The target is the YdgH/BhsA/McbA-like domain-containing protein of Thorsellia anophelis DSM 18579.

Target sequence: MKTLKVLGSAILLSILSSQVMAAELVNTAQGEKVGVVTANTYNGLDDAVAKISKKADALGASSFRIISTNENDNGNLHITAAVYK

Starting nanobody, numbered sequentially along the chain: QVQLQESGGGLVQPGGSLRLSCAASGSISNILYVGWYRQTPGNQRELVATILSSGSIIYADSLKGRFTISRENAENTVYLQMNSLKPEDTAIYYCKYVLRTRGGGRESYWGQGTQVTVSS

Co-folded model of the target and the binder:
Amino acid sequence: MKTLKVLGSAILLSILSSQVMAAELVNTAQGEKVGVVTANTYNGLDDAVAKISKKADALGASSFRIISTNENDNGNLHITAAVYK
Amino acid sequence: QVQLQESGGGLVQPGGSLRLSCAASGSISNILYVGWYRQTPGNQRELVATILSSGSIIYADSLKGRFTISRENAENTVYLQMNSLKPEDTAIYYCKYVLRTRGGGRESYWGQGTQVTVSS
């Protein structure tokens, strides 16, 4: 017998909220550094940050901090970020 | 259609300060991000600081809090306040505006650059 009805909307909202959180861009180290990720793109800094956020999520990180960004003459952006739990 | 003019560079002693300005003219709308890059010979352009459309600011780690980016929207001007300058900050500094086009794409504009030299 499941008690899902008794747990109600409040518990479902709490579970959904805690399960669907993207890693947050921060300007200072936030907790334990668990790695470094990189990405490349021709589609600008906003795309580079989105790719980093996705990689941070895959590592179970809660936040990331941009270390460096370099752009070559062809418009390729290379971005490096620290990731934190 | 957009023209950028950097100014404020020059020669300064270590420990000194400079304030760079980037005035934008032309059709400026729908800014995705605006910021500053720097470049030394033989290297790629390194991001120094960028203001995103969200208002979030990204700084390169190498600055260690010595630089501050700001924007004056009424004049379409972005500034970089550079304090505690070091010889390794010597570079050509470029401003960059990235705008969203009507079709959902983007257009990038670079200034011609301003030289910053930190030397005794």

All structures and binding effects described here are predicted by computation, not measured in a laboratory.

## Y33D

Binder Tyr33, in CDR1, lies against target Gly44, Leu45 and Asp46 and hydrogen-bonds to the Leu45 backbone. If the binder is given Y33D, it is predicted to bind better, so this variant becomes the baseline. Asp33 only grazes Leu45, and binder Leu47 loses its contact with that residue. These losses do not explain the gain, though the ring may have been too bulky here.

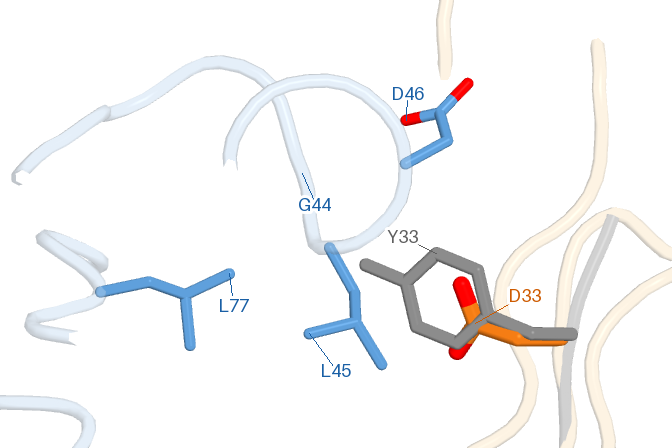
Y33D beside target Gly44, Leu45, Asp46 and Leu77, with the old side chain gray, the new one orange and target residues blue. These views use one predicted model apiece and draw its polar contacts as dashes; the text goes by what most predictions agree on, which may be fewer bonds.

## L32I, S53G and R106K

Binder Leu32 and Ser53 make no lasting target contact. Arg106, in CDR3, rests on target Asn43, hydrogen-bonds to its backbone and forms a salt bridge with Asp46. Modelling the three swaps suggests better binding, and all are carried forward. Ile32 now meets target Asp46, Gly53 remains free, and Lys106 keeps both polar links. The added packing may help, even with binder Asp33 now near the like-charged Asp46, but no swap is isolated.

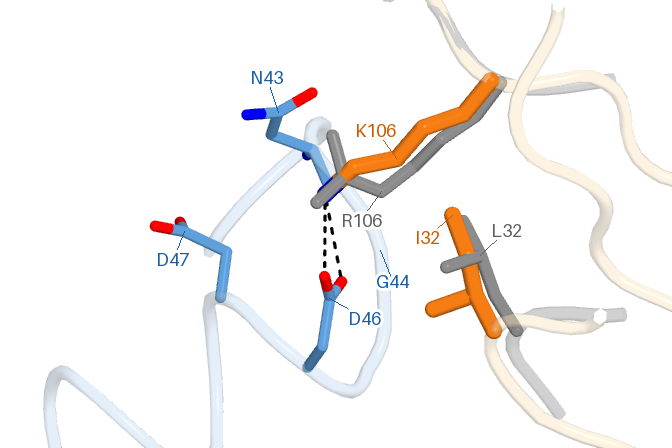
R106K and L32I with target Asn43, Gly44, Asp46 and Asp47.

## I32R

Binder Ile32 sits against target Asp46. With I32R, the binder is predicted to bind far more weakly than the baseline. Arg32 does form a salt bridge with Asp46, but an exposed ion pair may not repay the cost of shedding water and ordering a long side chain.

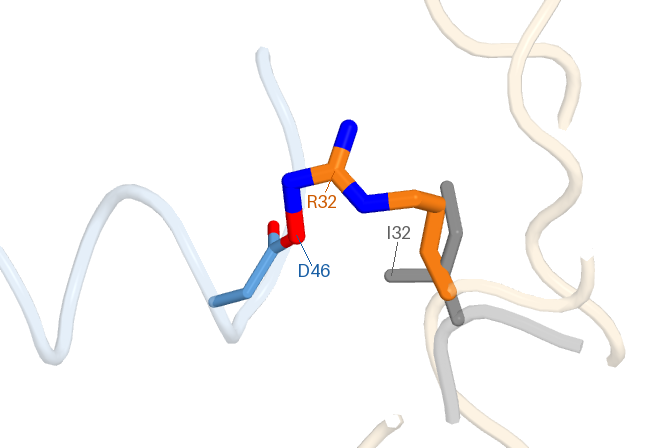
I32R with target Asp46.

## T50M and K106Y

Binder Thr50, in CDR2, touches target Leu45, while Lys106 bonds to Asn43 and Asp46. Under T50M and K106Y, predicted affinity falls sharply. Met50 still touches Leu45, but Tyr106 merely leans on Asn43, and binder Asp61 loses a backbone hydrogen bond to target Ile67. Crowding at position 50 or the missing salt bridge could be responsible.

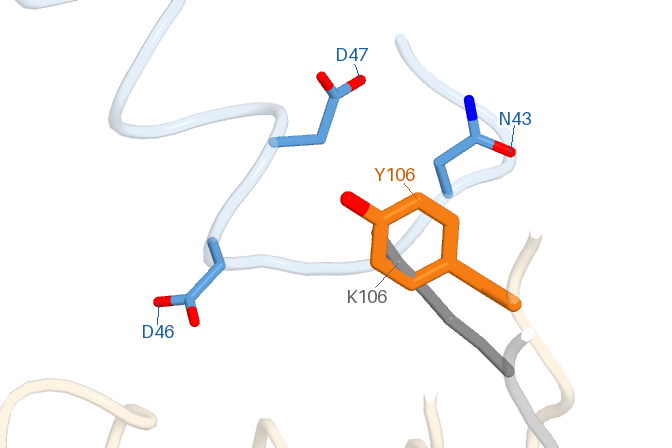
K106Y with target Asn43, Asp46 and Asp47.

## D33M, Y59S and K96H

Binder Asp33 lies near target Asp46, Tyr59 brushes Asn27 and Ile66, and Lys96 pairs with Glu71. In this variant, predicted recognition is far poorer than in the baseline. No reliable binding arrangement emerges. Mostly neutral histidine is a poor substitute in a salt bridge, which is one possible cause.

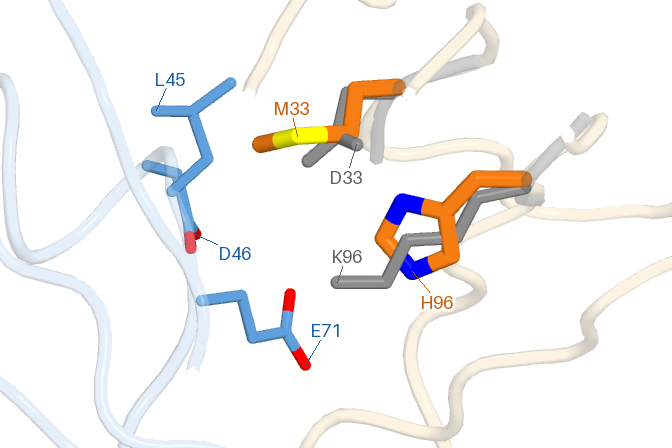
D33M and K96H laid onto the earlier design's pose, with target Leu45, Asp46 and Glu71.

## R100A and K106R

Binder Arg100 grazes target Asp46, and Lys106 bonds to Asn43 and Asp46. Given both swaps, the binder is predicted to bind worse than the baseline. Ala100 loses touch with the target, Arg106 keeps the polar links, and binder Asp61 loses its hydrogen bond to target Ile67. Removing a positive charge near an acidic patch may contribute.

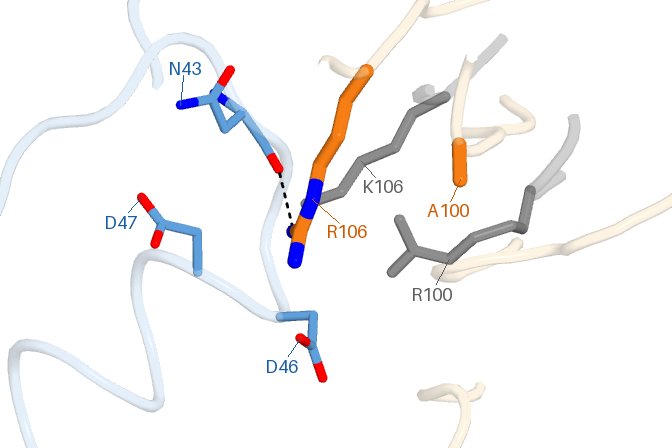
K106R and R100A with target Asn43, Asp46 and Asp47.

## T50G and S56D

Binder Thr50 contacts target Leu45, and Ser56 just reaches Leu25. Modelling this pair suggests better binding, and it becomes the baseline. Gly50 hardly meets Leu45, while Asp56 settles against Leu25. Binder Asp33 now hydrogen-bonds to the backbone of target Leu45 and Asp46, and Lys106 trades its salt bridge with Asp46 for one with Asp47. Removing the threonine side chain may let the target's helix seat more closely, although Asp56 could share the credit.

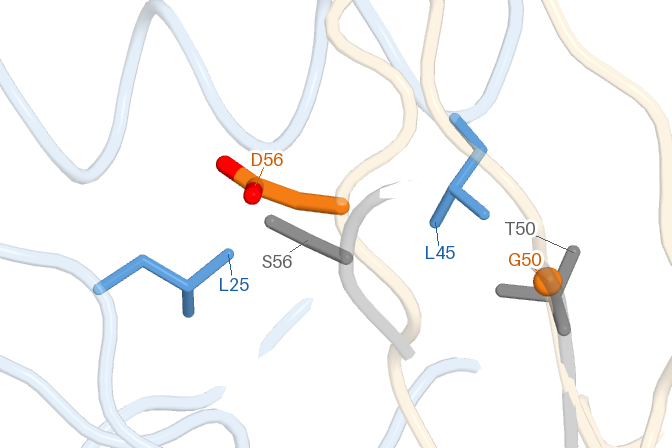
T50G and S56D with target Leu25 and Leu45.

## I58F and Y59I

Binder Ile58 spans target Leu25 and Ile66, while Tyr59 skims Asn27 and Ile66. This variant is predicted to bind more weakly than the baseline. Phe58 holds only Ile66, Ile59 grazes Asn27, and binder Asp56 loses target Leu25. A flat ring may suit this hydrophobic patch less well than a branched chain.

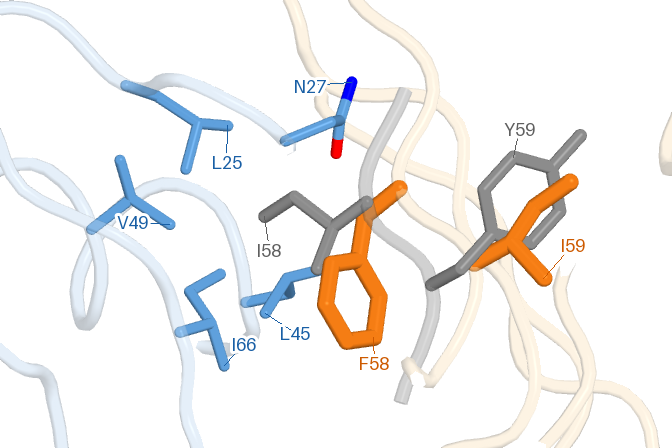
I58F and Y59I with target Leu25, Asn27, Leu45, Val49 and Ile66.

## D33N, I58L and Y59Q

Binder Asp33 bonds to the backbone of target Leu45 and Asp46, Ile58 contacts Leu25 and Ile66, and Tyr59 touches the target lightly. Under these swaps, computed affinity drops steeply. Leu58 keeps its partners and adds Leu45, and Gln59 stays peripheral, but Asn33 loses both hydrogen bonds. A carboxylate may suit that site better, since the exposed backbone NH groups at the start of a helix favor negative charge.

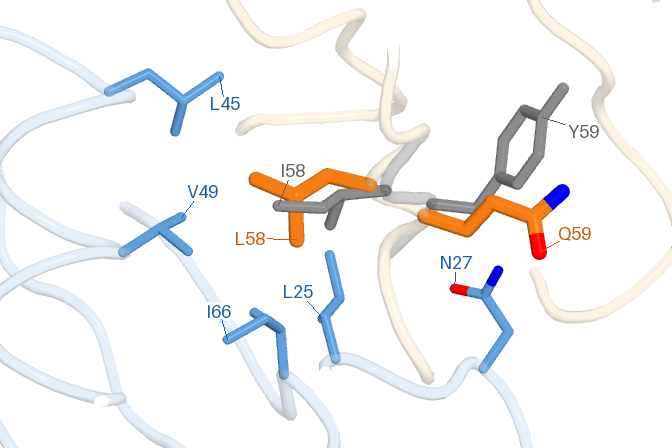
I58L and Y59Q with target Leu25, Asn27, Leu45, Val49 and Ile66.

## G50M

Binder Gly50 makes only faint contact with target Leu45. In the G50M variant, predicted recognition is much poorer. Met50 presses against Leu45, but binder Asp33 loses its packing there and Gly53 loses a backbone hydrogen bond to target Asp46. This single swap suggests that bulk at position 50 displaces more useful contacts.

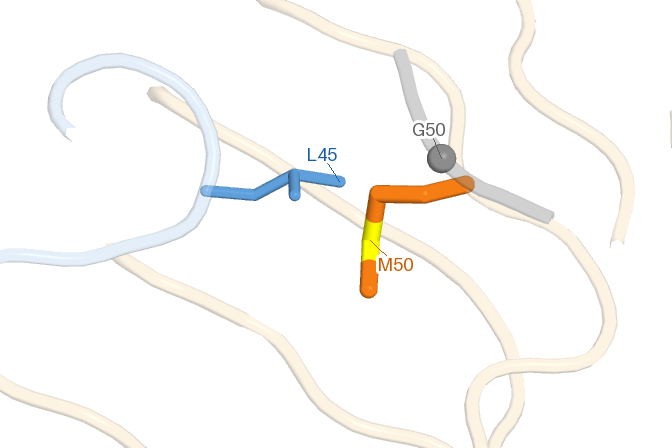
G50M with target Leu45.

## I32L, L52I and K106R

Binder Ile32 touches target Asp46, Leu52 covers Leu45 and Val49, and Lys106 contacts Asn43 and pairs with Asp47. With these swaps, the binder is expected to bind about as well as before, and the baseline stays. Leu32 loosens from Asp46, Ile52 adds contact with it, and Arg106 exchanges the salt bridge for a hydrogen bond to the Asn43 backbone. These conservative changes may offset one another.

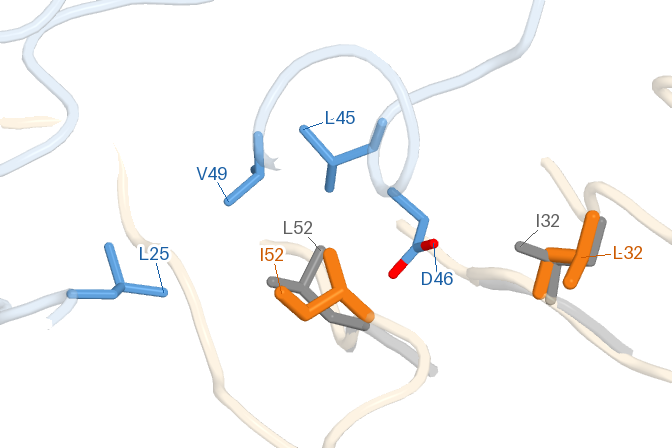
L52I and I32L with target Leu25, Leu45, Asp46 and Val49.

## I57R and I58K

The backbone of binder Ile57 hydrogen-bonds to target Asn27, and Ile58 rests on Leu25 and Ile66. Modelling I57R with I58K suggests far poorer binding. The complex cannot be placed with confidence. Putting lysine's charge into a hydrophobic patch is a plausible cause.

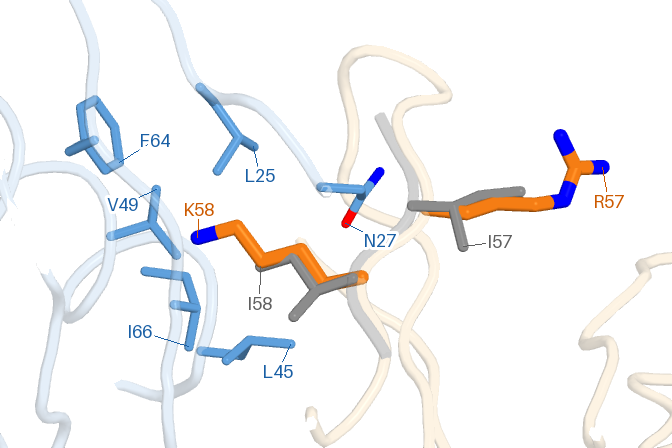
I58K and I57R laid onto the earlier design's pose, with target Leu25, Asn27, Leu45, Val49, Phe64 and Ile66.

## I32A, L52F and I58V

Binder Ile32 meets target Asp46, Leu52 meets Leu45 and Val49, and Ile58 meets Leu25 and Ile66. This variant is expected to bind far more weakly than the baseline. Val58 keeps its partners, Ala32 scarcely reaches Asp46, and Phe52 extends onto it. Binder Asp33 loses its packing against Asp46 and Gly53 its hydrogen bond, so the ring may be wedging the surfaces apart.

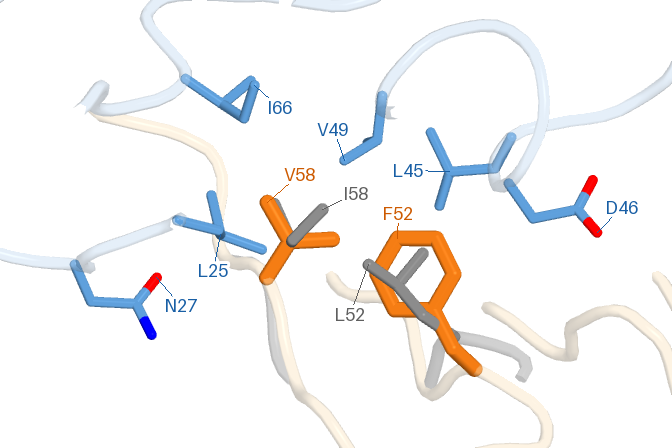
L52F and I58V with target Leu25, Asn27, Leu45, Asp46, Val49 and Ile66.

## D33R and V98F

Binder Asp33 bonds to the backbone of target Leu45 and Asp46, while Val98 brushes Asn43 and Gly44. Under D33R and V98F, predicted affinity goes down sharply. No dependable pose is found. Arginine cannot accept hydrogen bonds as aspartate does, and both swaps add bulk where space may be short.

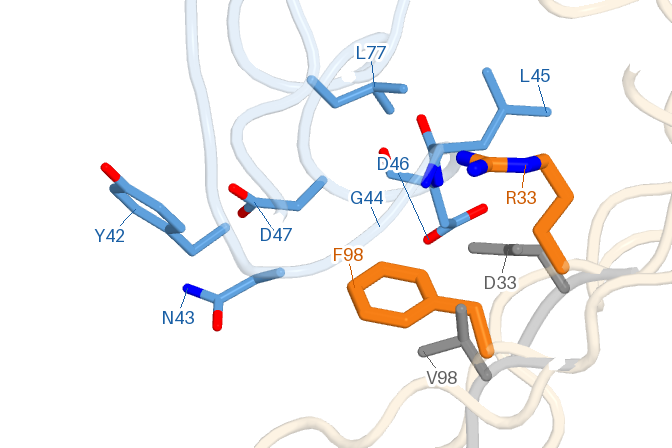
D33R and V98F laid onto the earlier design's pose, with target Tyr42, Asn43, Gly44, Leu45, Asp46, Asp47 and Leu77.

## D56L, I57N and K96Y

Binder Asp56 touches target Leu25, Ile57 bonds to Asn27, and Lys96 pairs with Glu71. In this variant, computed recognition is far below the baseline's. Leu56 keeps Leu25, but Asn57 only skims Asn27, Tyr96 only skims Gly44, and binder Ile58 loses target Ile66. The broken Glu71 salt bridge is one likely contributor.

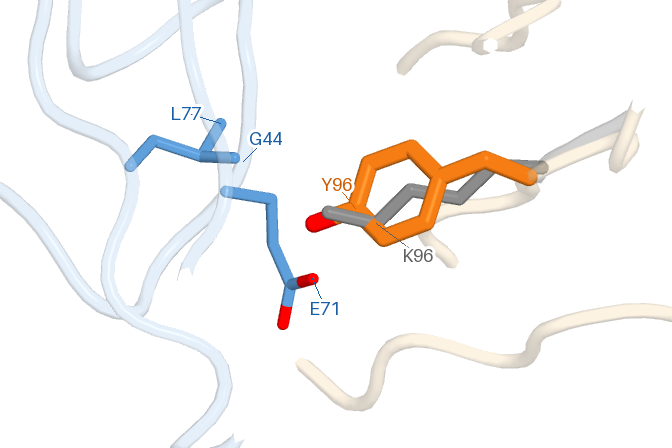
K96Y with target Gly44, Glu71 and Leu77.

## Y59S and K106I

Binder Tyr59 grazes target Asn27 and Ile66, while Lys106 contacts Asn43 and pairs with Asp47. Given Y59S and K106I, the binder is predicted to bind much as before, so the baseline stands. Ser59 stays marginal, and Ile106 keeps Asn43 without the salt bridge. Binder Val98 gains target Gly44, while Ile57 loses its bond to Asn27. Neither the ring at 59 nor the charge at 106 appears essential.

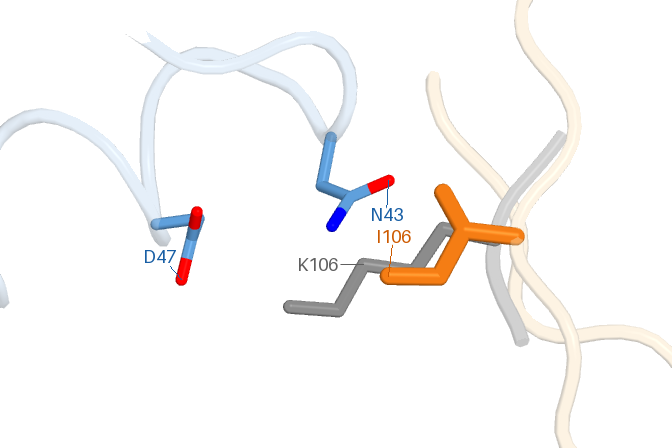
K106I with target Asn43 and Asp47.

## I32L, L52E and I58G

Binder Ile32 touches target Asp46, while Leu52 and Ile58 cover Leu45, Val49, Leu25 and Ile66. Modelling these swaps suggests much poorer binding. The variant yields no trustworthy complex. Adding a charge at 52 and removing the side chain at 58 probably dismantles the hydrophobic contact.

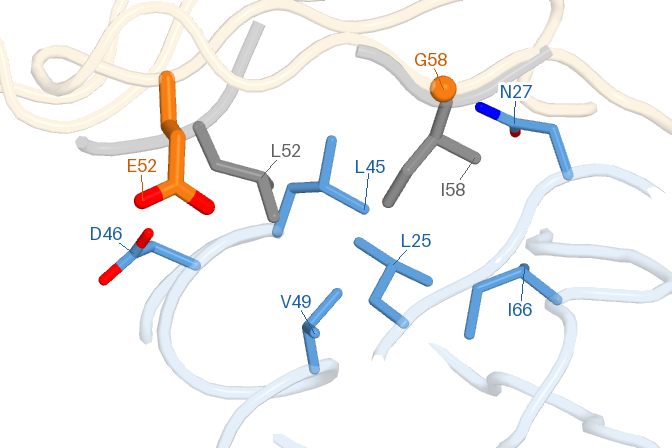
L52E and I58G laid onto the earlier design's pose, with target Leu25, Asn27, Leu45, Asp46, Val49 and Ile66.

## I32K and L52F

Binder Ile32 lies against target Asp46, and Leu52 against Leu45 and Val49. This variant is predicted to bind far more weakly than the baseline. Lys32 hydrogen-bonds to the target's Asn43 backbone, and Phe52 again spreads onto Asp46, which loses the same contacts with binder Asp33 and Gly53. The repetition points to crowding by the ring, though a long basic residue at 32 also fared badly alone.

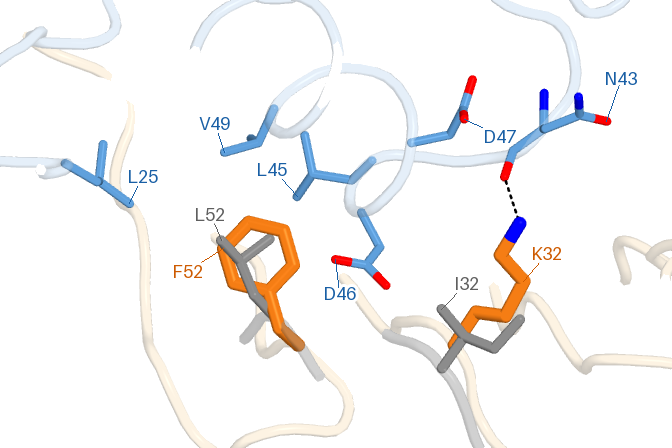
L52F and I32K with target Leu25, Asn43, Leu45, Asp46, Asp47 and Val49.

## G50T and K106R

Binder Gly50 hardly touches target Leu45, and Lys106 engages Asn43 and Asp47. Under G50T and K106R, predicted affinity falls a long way. Thr50 contacts Leu45 and Arg106 bonds to Asn43 and Asp46, but binder Asp33 loses its packing and its hydrogen bond to the Asp46 backbone. Because Arg106 was tolerated in another variant of this baseline, bulk at 50 is the likelier cause.

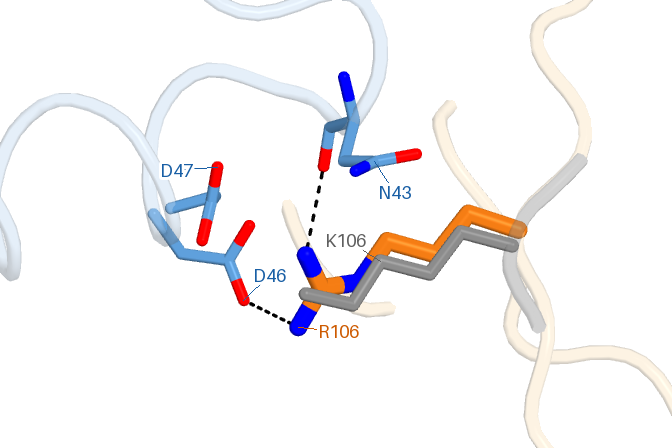
K106R with target Asn43, Asp46 and Asp47.

## The final design

The best design carries L32I, Y33D, T50G, S53G, S56D and R106K. It is predicted to bind far better than the starting nanobody, with a confidently modelled interface.

Final sequence: QVQLQESGGGLVQPGGSLRLSCAASGSISNIIDVGWYRQTPGNQRELVAGILGSGDIIYADSLKGRFTISRENAENTVYLQMNSLKPEDTAIYYCKYVLRTRGGGKESYWGQGTQVTVSS

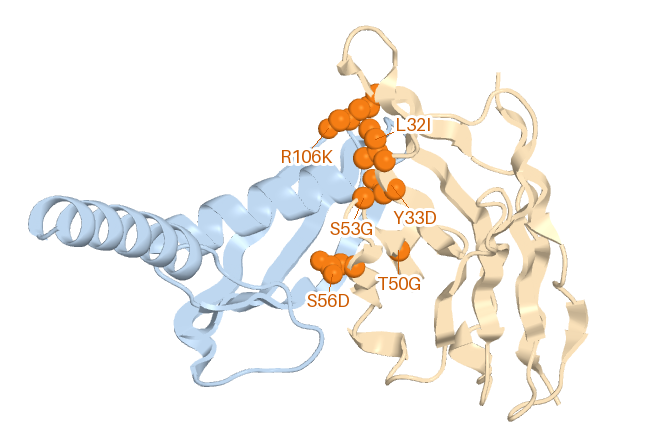
The whole final complex, with the target pale blue, the binder pale orange and side chains that differ from the start as orange spheres.

## What the target wants

The predictions favor a close fit around target Leu45 and Asp46: aspartate at binder position 33 to accept backbone hydrogen bonds, glycine at 50 to leave room, and a medium aliphatic residue at 32. They also favor branched aliphatic residues at binder 52 and 58, covering target Leu25, Leu45, Val49 and Ile66, and lysine at 96 opposite target Glu71. Binder Gly53 and Asp56 add contacts but were never tested alone, while positions 59 and 106 seem more permissive.

Binder framework residues Tyr37, Gln44, Arg45, Leu47, Asp61 and Trp110 hold the target's strands, with Asp61 pairing with target Arg65. None was varied.

The predictions argue against bulk at binder position 50 and long basic residues at 32 and, less directly, against aromatic or charged residues at 52 and 58. Here a new salt bridge or hydrophobic contact appears to be worth less than preserving the fit of its neighbors.